A tryptophan sits in a loop right beside a cysteine on our target, a glutaredoxin domain-containing protein from the Terrabacteria group. Arginines precede it in the loop, and the helix that follows offers a mix of nonpolar side chains and more arginines. The binder facing this site is a helical minibinder of 81 residues.

Target sequence: MSMFSTLSPYGRLSAPPVVPVVVYGRRWCGLTQMVRRYLDRNGIPYEYVDLDAHPEARSRLAWMTGGRVYNPVVYVGGEVLVQPTIGELQWALSRSGQR

Starting binder sequence: QSPAAREAARRLFDDYFRNSPGDPEAIRNLLQSLAELGYEEKFEEYHERWLDRAEAAGGTHEALRRADDEMIRELSDAILN

Structure prediction before any mutation:
């Protein structure tokens, strides 16, 4: 219900469209969890795909990134970020309207 | 954890230190194997402290690599001793 997530008891609020954010990474990867901490703290909605719980996603990521599985890979509005720094993540989110 | 789980953990640490010390993928494989042996709850708190340390050091890839090294040594001591 992405566009209707703005439905509230006080009426419909129309926020700018936001792009999907997906974090792919292993649970025990510090950089993966640092990305998640940033997103959580800034109230940015995202999906987390734990690569140990979803081995099928590891194969798809390897295919997308030239044959290796990296931790993490972050999808922001059609842009694929491989092991981003927080600054690179911030920049990509800014371009996508997520902040 | 059972004596059998601790012996299995010892073998995992021995293999890691012998063959792959400092390798990021080997570290993640080791942690996943330890979680499957039943140590997940023991080191969830450790993982949060490592992230806190790395974040305090700037949250860089280098800071996270150092935190990984510290984490593995501390976990080895905590689990095996």
């Amino acid at each position: 219900m992405s566009m209707f997530s703005t439905l509230s008891p006080y009426g419909r609020l129309s926020a700018p469209p936001v792009v999907p954010v997906v974090v792919y990474g292993r649970r025990w990867c510090g950089l993966t969890q640092m990305v998640r901490r940033y997103l959580d703290r800034n109230g940015i909605p995202y999906e987390y795909v734990d690569l140990d719980a979803h081995p099928e996603a590891r194969s798809r990521l390897a295919w997308m990134t030239g044959g290796r599985v990296y931790n993490p890979v972050v999808y922001v509005g059609g842009e694929v970020l491989v092991q981003p720094t927080i600054g690179e993540l911030q920049w990509a989110l800014s371009r996508s309207g997520q902040r | 954890q059972s004596p059998a789980a601790r012996e299995a953990a010892r073998r995992l640490f021995d293999d890691y230190f012998r063959n792959s010390p400092g390798d990021p993928e080997a570290i993640r494989n080791l942690l996943q194997s330890l979680a499957e042996l039943g140590y997940e709850e023991k080191f969830e708190e450790y993982h949060e402290r490592w992230l806190d340390r790395a974040e305090a050091a700037g949250g860089t890839h280098e800071a996270l690599r150092r935190a990984d090294d510290e984490m593995i040594r501390e976990l080895s001591d905590a689990i095996l001793n």

Every structure here is predicted, and every statement about binding is inferred from those predictions, with nothing measured. Each round compares a mutation with the baseline, meaning the best design so far, which to begin with is the starting binder.

Problem: What does D52A do in the binder's third helix?

Solution: It makes the design far less likely to bind, by the model. Binder D52 forms a salt bridge with target R37, and with alanine there the model cannot place the binder with confidence. Losing the negative charge opposite that arginine is the likely cause, although an uncertain structure cannot confirm it. D52 stays.

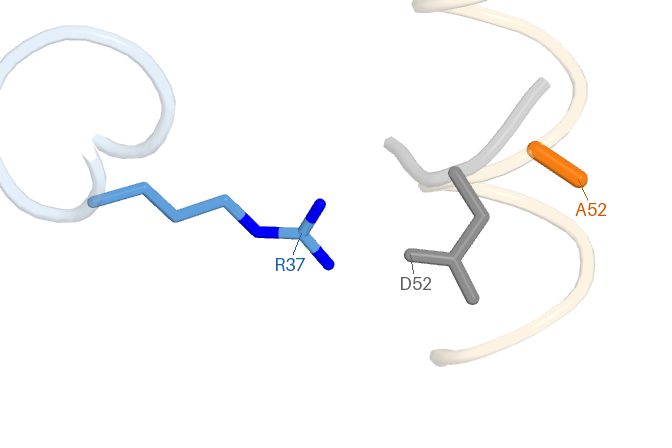
D52A laid onto the earlier design's pose near target R37, with the old side chain in gray, the new one in orange and the target's residues in blue. Dashes in these pictures mark polar contacts in a single prediction; the text counts only contacts that most of the models share.

Problem: How does H61F, in the binder's fourth helix, compare with the baseline?

Solution: It underperforms in silico. Binder H61 rests against target L31 and Q83 and forms a hydrogen bond to the Q83 backbone. Phenylalanine keeps a flat ring but has no nitrogen to make that bond, which may explain why the variant has no reliable docked position. The histidine is kept.

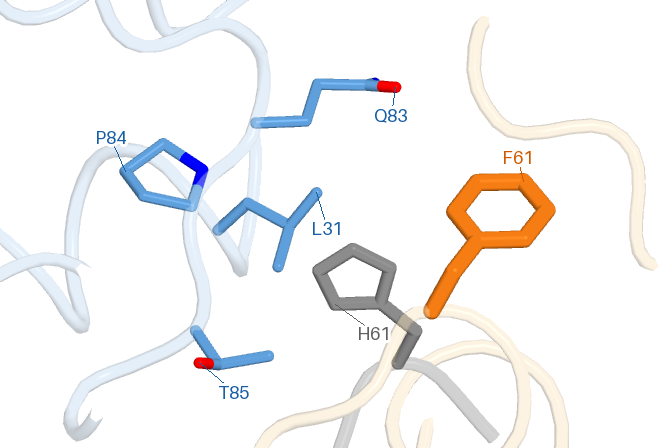
H61F, shown with target L31, Q83, P84 and T85.

Problem: What about tyrosine at the same position, H61Y?

Solution: This mutation is expected to hurt a great deal, and again the binder's placement is uncertain. Tyrosine can form hydrogen bonds, but its hydroxyl lies much farther out than the histidine nitrogens. Together with H61F, this suggests that a larger ring fits poorly beside target L31 and Q83, with or without a polar tip.

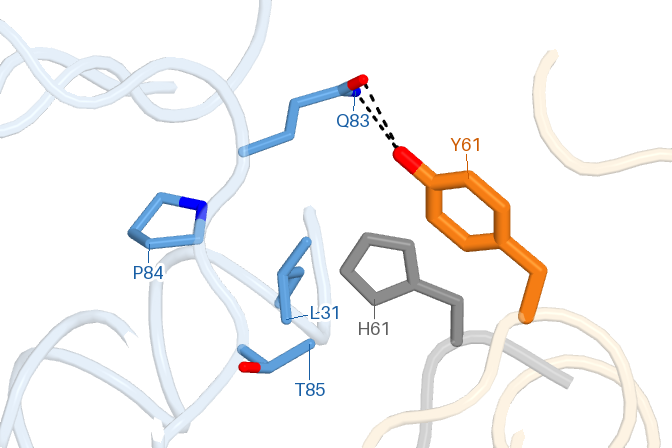
H61Y beside target L31, Q83, P84 and T85.

Problem: What happens when E48K reverses a charge in the binder's third helix?

Solution: The design is about as likely to bind as before, by the model. Binder E48 makes a salt bridge and a backbone hydrogen bond with target R37, whereas lysine only grazes that residue. Binder D52 and E55 also pair with R37 in the baseline, so they may be enough to satisfy it. A tie leaves the baseline as it is.

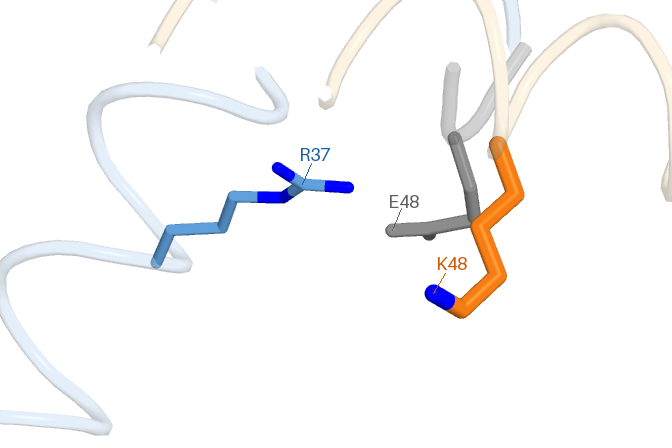
E48K and target R37.

Problem: How does the design respond to L51D, also in the third helix?

Solution: It underperforms by a wide margin in silico. Binder L51 lies against the target helix, touching G30, Q33, M34 and R37, and the aspartate version yields no dependable complex. Glycine has no side chain, so G30 leaves room for a leucine to come close. A short, charged residue would probably cover that surface poorly and pay a price for shedding water.

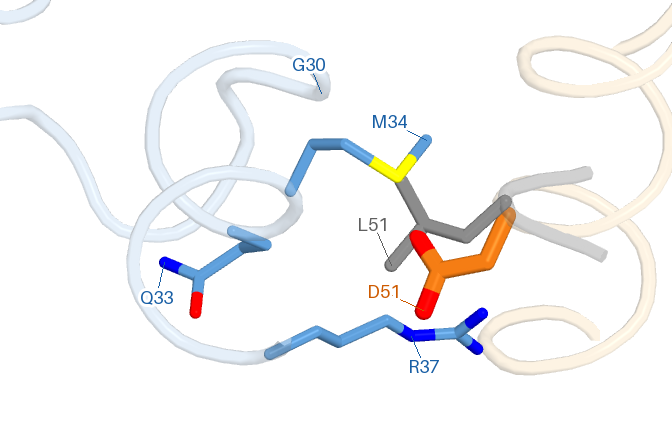
L51D laid onto the earlier design's pose, with target G30, Q33, M34 and R37.

Problem: What is the effect of W50M, one residue earlier in the binder?

Solution: It outperforms the baseline in silico. Binder W50 has no consistent contact with the target, and methionine only brushes target G30, so the contacts do little to explain the gain. A slimmer, more flexible side chain might let the third helix settle more comfortably, but that is a guess. W50M is carried forward as the new baseline.

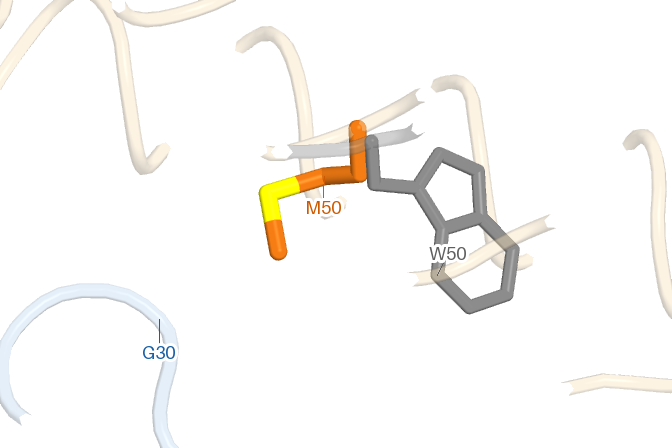
W50M near target G30.

Problem: With M50 in place, how does H47S fare in the third helix?

Solution: The variant is less likely to bind, by the model. Binder H47 leans on target W28, while serine makes only a glancing contact with target Q33. Elsewhere, binder L51 loses target G30 and binder N29 loses its hydrogen bond to target R26. Binder R28 and Q32 gain contacts with target W28, but these apparently do not make up for the missing ring. H47 remains.

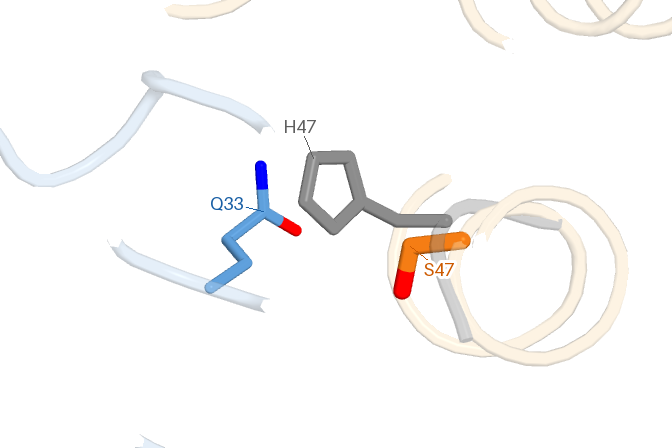
H47S with target Q33, the old binder laid onto the new pose.

Problem: Does shortening an acidic side chain in the third helix, E55D, make a difference?

Solution: It is expected neither to help nor to hurt. Binder E55 touches target M34 and forms salt bridges with target R37 and R41. Aspartate keeps M34 and R41 and gives up R37. As with E48K, the other acids near R37 may cushion the loss. The baseline keeps its glutamate.

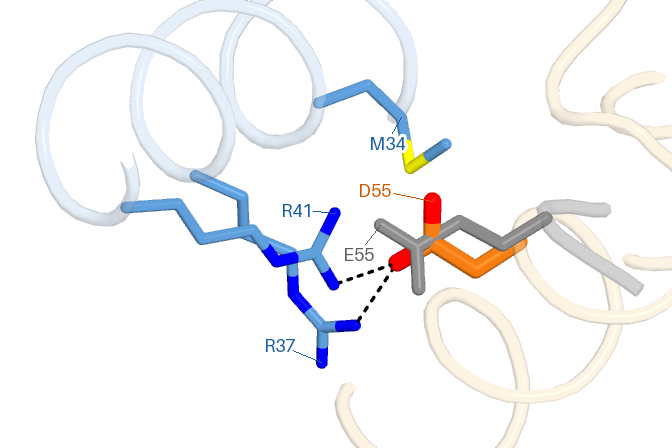
E55D among target M34, R37 and R41.

Problem: What does R28W do in the binder's second helix?

Solution: It performs on a par with the baseline in silico. Binder R28 sits against target R26 and C29, and the new tryptophan extends that footprint to target W28 and N71. Binder Q32 gains a hydrogen bond to target W28 and binder E40 a salt bridge to target R27, while binder E25 loses its bridge to target R26. The broader contact brings no predicted advantage, and the mutation is not kept.

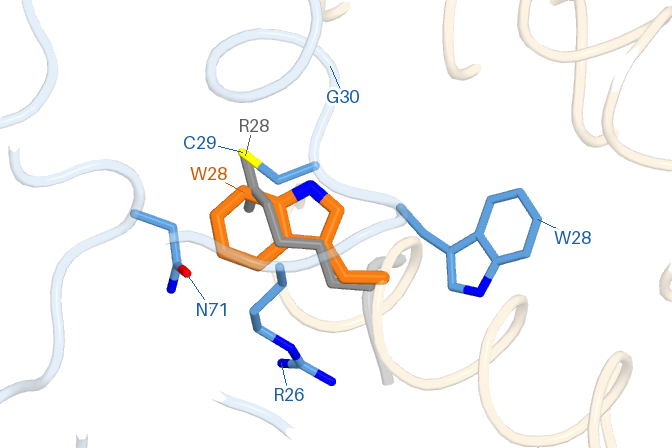
Binder mutation R28W with target R26, W28, C29, G30 and N71.

Problem: How does an aromatic ring at binder position 51, L51Y, compare with leucine?

Solution: By the model, the design becomes far less likely to bind. Leucine's fit against target G30, Q33, M34 and R37 gives way to an uncertain arrangement of the two chains. Tyrosine is longer, stiffer and polar at its tip, and it may simply not fit where the helices approach each other. Leucine stays.

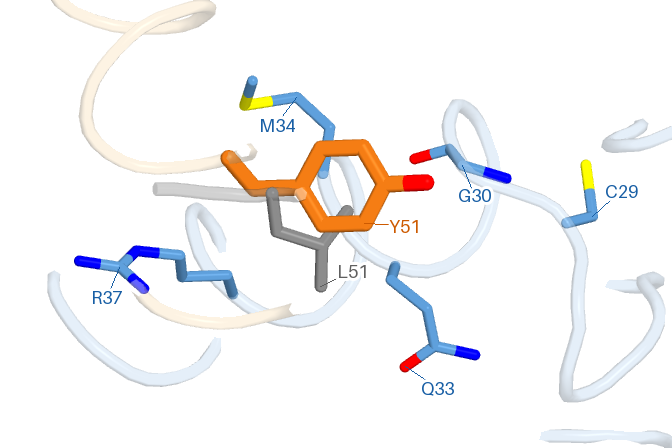
L51Y with target C29, G30, Q33, M34 and R37.

Problem: What follows from E44W, on the part of the third helix that faces the target loop?

Solution: The variant heavily underperforms in silico. Binder E44 forms a salt bridge with target R27, and tryptophan exchanges that for contact with target W28. Binder A35 also meets W28 and binder E40 picks up a bridge to R27, while binder R28 moves near the like charge of target R26. The likeliest reading is that an acid at position 44 is worth more than added nonpolar contact, and E44 is retained.

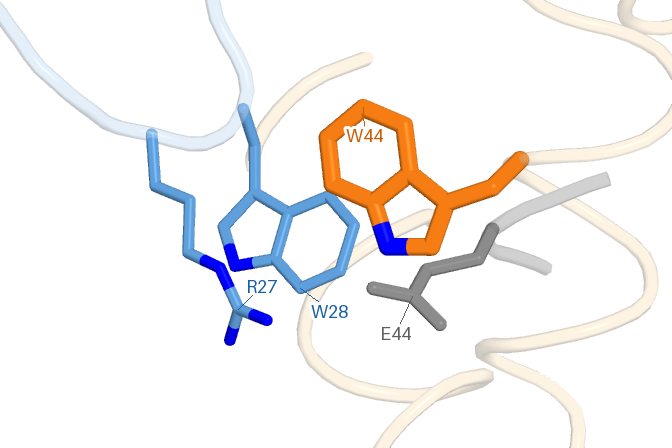
E44W beside target R27 and W28.

Problem: What is the result of A35V in the binder's second helix?

Solution: It is expected to hurt. Binder A35 only just reaches target W28, and valine makes fuller contact, but binder Q32 loses its own contact with that ring. A new salt bridge from binder E40 to target R27 does not rescue the design. Valine may crowd the tryptophan, and its branched shape also suits a helix less well than alanine does. A35 stays.

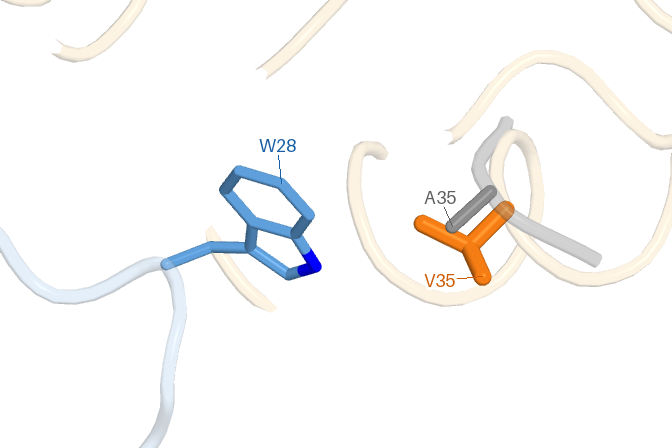
A35V next to target W28.

Problem: How does F43V, in the third helix, affect the design?

Solution: The binder becomes more likely to bind, by the model. Both phenylalanine and valine touch target W28. With valine, binder Q32 gains a hydrogen bond to W28, and binder E40 trades its contact with W28 for a salt bridge to target R27, although binder H61 loses its hydrogen bond to the target Q83 backbone.

The smaller side chain may give the tryptophan room to seat better. Both gained contacts also appeared with R28W, which changed little, so they are unlikely to be the whole explanation. The baseline is now W50M/F43V.

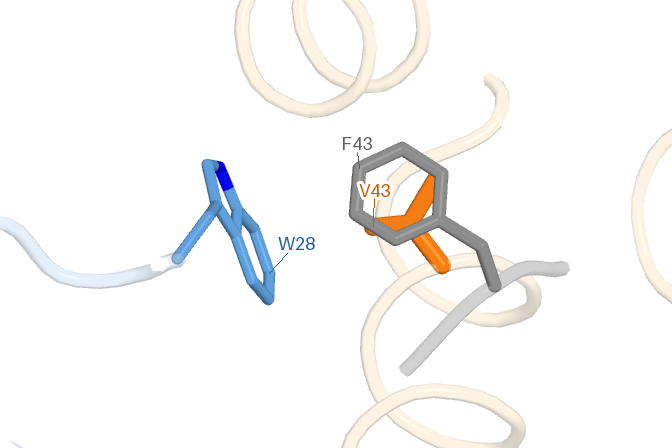
F43V and target W28.

Problem: On this baseline, what does L31A do in the binder's second helix?

Solution: In silico, it roughly matches the baseline. Alanine still touches target W28, as binder L31 did, and binder H61 regains its hydrogen bond to the backbone of target Q83. The full length of leucine seems unnecessary on this side of the tryptophan, but with no clear gain the mutation is not carried forward.

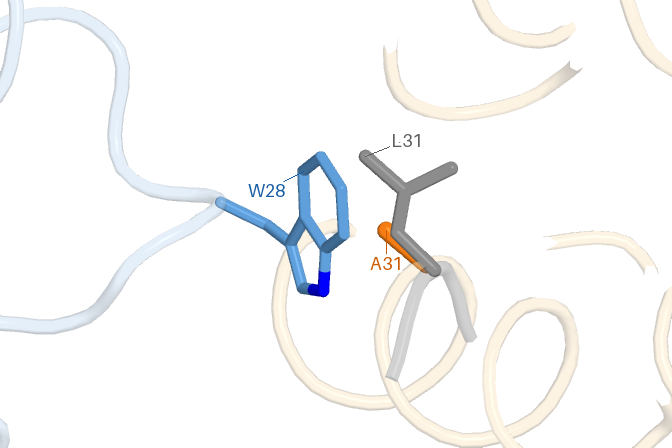
Binder mutation L31A beside target W28.

Problem: What happens with an aromatic residue at binder position 55, E55F?

Solution: The design underperforms in silico. Phenylalanine lies against target M34, R37 and Y38, but cannot make glutamate's salt bridges to R37 and R41. Farther away, binder E25 and N29 lose their polar contacts with target R26, and binder H47 loses a hydrogen bond to the target W28 backbone. Since aspartate was tolerated here, the negative charge probably matters more than the surface covered. E55 stays.

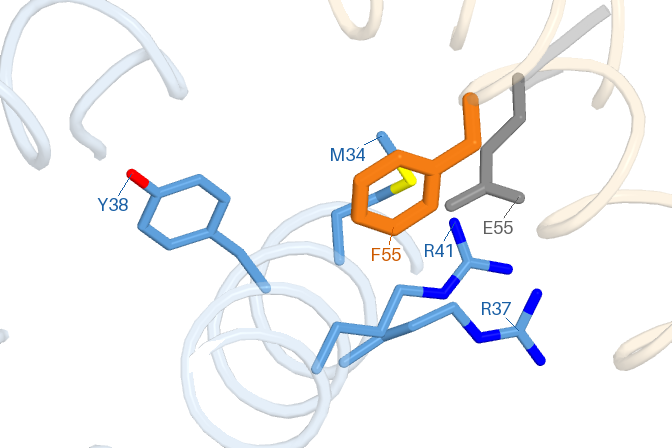
E55F with target M34, R37, Y38 and R41.

Problem: How does a small polar residue at binder position 51, L51S, fare?

Solution: It is expected to hurt severely, and the model finds no convincing way to dock it. Serine is presumably too small to cover target G30, Q33, M34 and R37 as leucine does. With aspartate and tyrosine also faring badly, this position appears to need both a nonpolar side chain and a particular size.

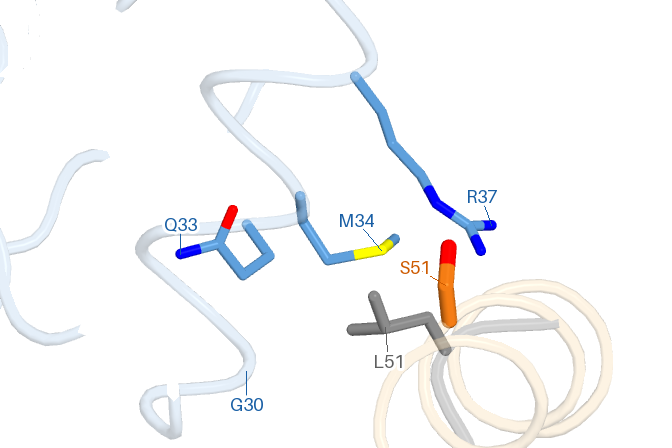
L51S laid onto the earlier design's pose, near target G30, Q33, M34 and R37.

Problem: What does E25D change in the binder's second helix?

Solution: The design is no more or less likely to bind, by the model. Binder E25 forms salt bridges with target R26 and R58, whereas the shorter aspartate merely skims R26. Binder R28 gains contact with target W28 but nears the like charge of R26, and binder H61 recovers its bond to the target Q83 backbone. Either the lost bridges contribute little or these shifts offset them. The baseline is unchanged.

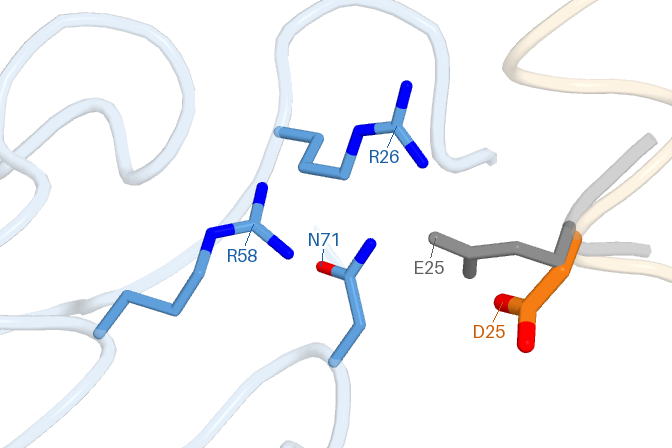
E25D with target R26, R58 and N71.

Problem: What comes of reversing the charge at binder position 28 with R28D?

Solution: It performs about the same as the baseline in silico. Aspartate keeps the arginine's contacts with target R26 and C29 and drops N71. An acid might seem a natural partner for R26, but no salt bridge forms, and binder E25 loses its own bridge to that residue. Binder Q32 now touches target D52, and binder H61 touches target T85. With no net predicted benefit, R28 stays.

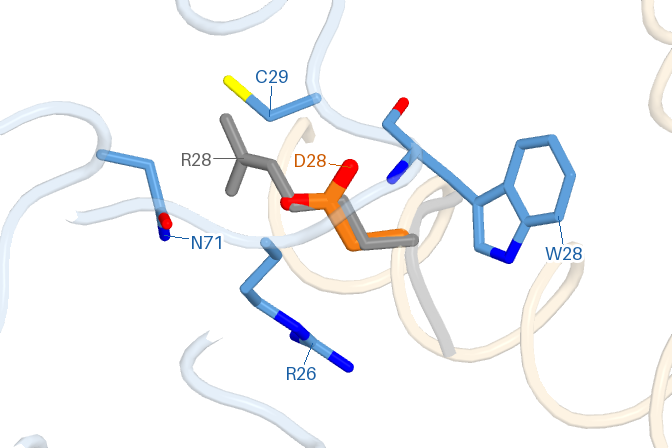
R28D with target R26, W28, C29 and N71.

The best design in this series is W50M/F43V. It far outperforms the starting binder in silico, and its interface is predicted with confidence.

Final binder sequence: QSPAAREAARRLFDDYFRNSPGDPEAIRNLLQSLAELGYEEKVEEYHERMLDRAEAAGGTHEALRRADDEMIRELSDAILN

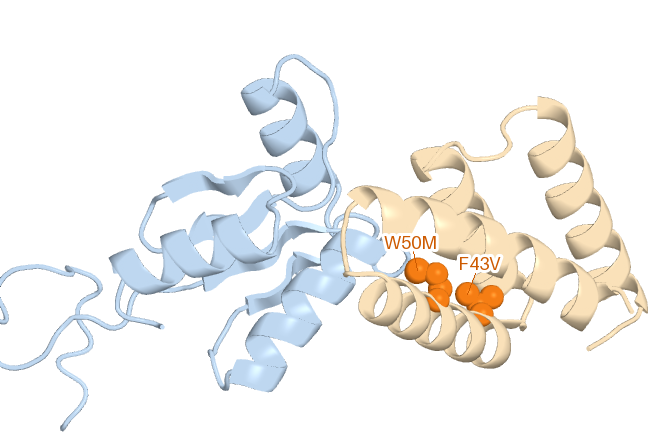
The whole final complex, with the target in pale blue, the binder in pale orange and the side chains changed by W50M/F43V as orange spheres.

So what does this target want from a binder? Against the target helix, the predictions favor a medium-sized nonpolar side chain at binder position 51, where leucine covers target G30, Q33, M34 and R37 and the charged, small polar and aromatic replacements all fare far worse. Nearby, binder L64 and H61 rest on target L31. Position 64 is untested, but at 61 histidine is preferred to the larger rings.

Around target W28, the predictions favor a close but uncrowded fit: histidine at binder position 47, valine over phenylalanine at 43 and alanine over valine at 35, with binder Q32 supplying a hydrogen bond. At the margin of the interface, methionine is preferred to tryptophan at binder position 50, for reasons the contacts leave open.

Opposite the target's arginines, the predictions favor acids: binder E44 for R27, binder D52 for R37, and either glutamate or aspartate at binder position 55 for R41. Binder positions 25, 28, 31 and 48 tolerate the changes tried. The moves to avoid, by the model, are trimming binder H47, L51 or D52, putting a bulkier residue at 35, 51 or 61, and trading the salt bridges at 44 or 55 for aromatic contact.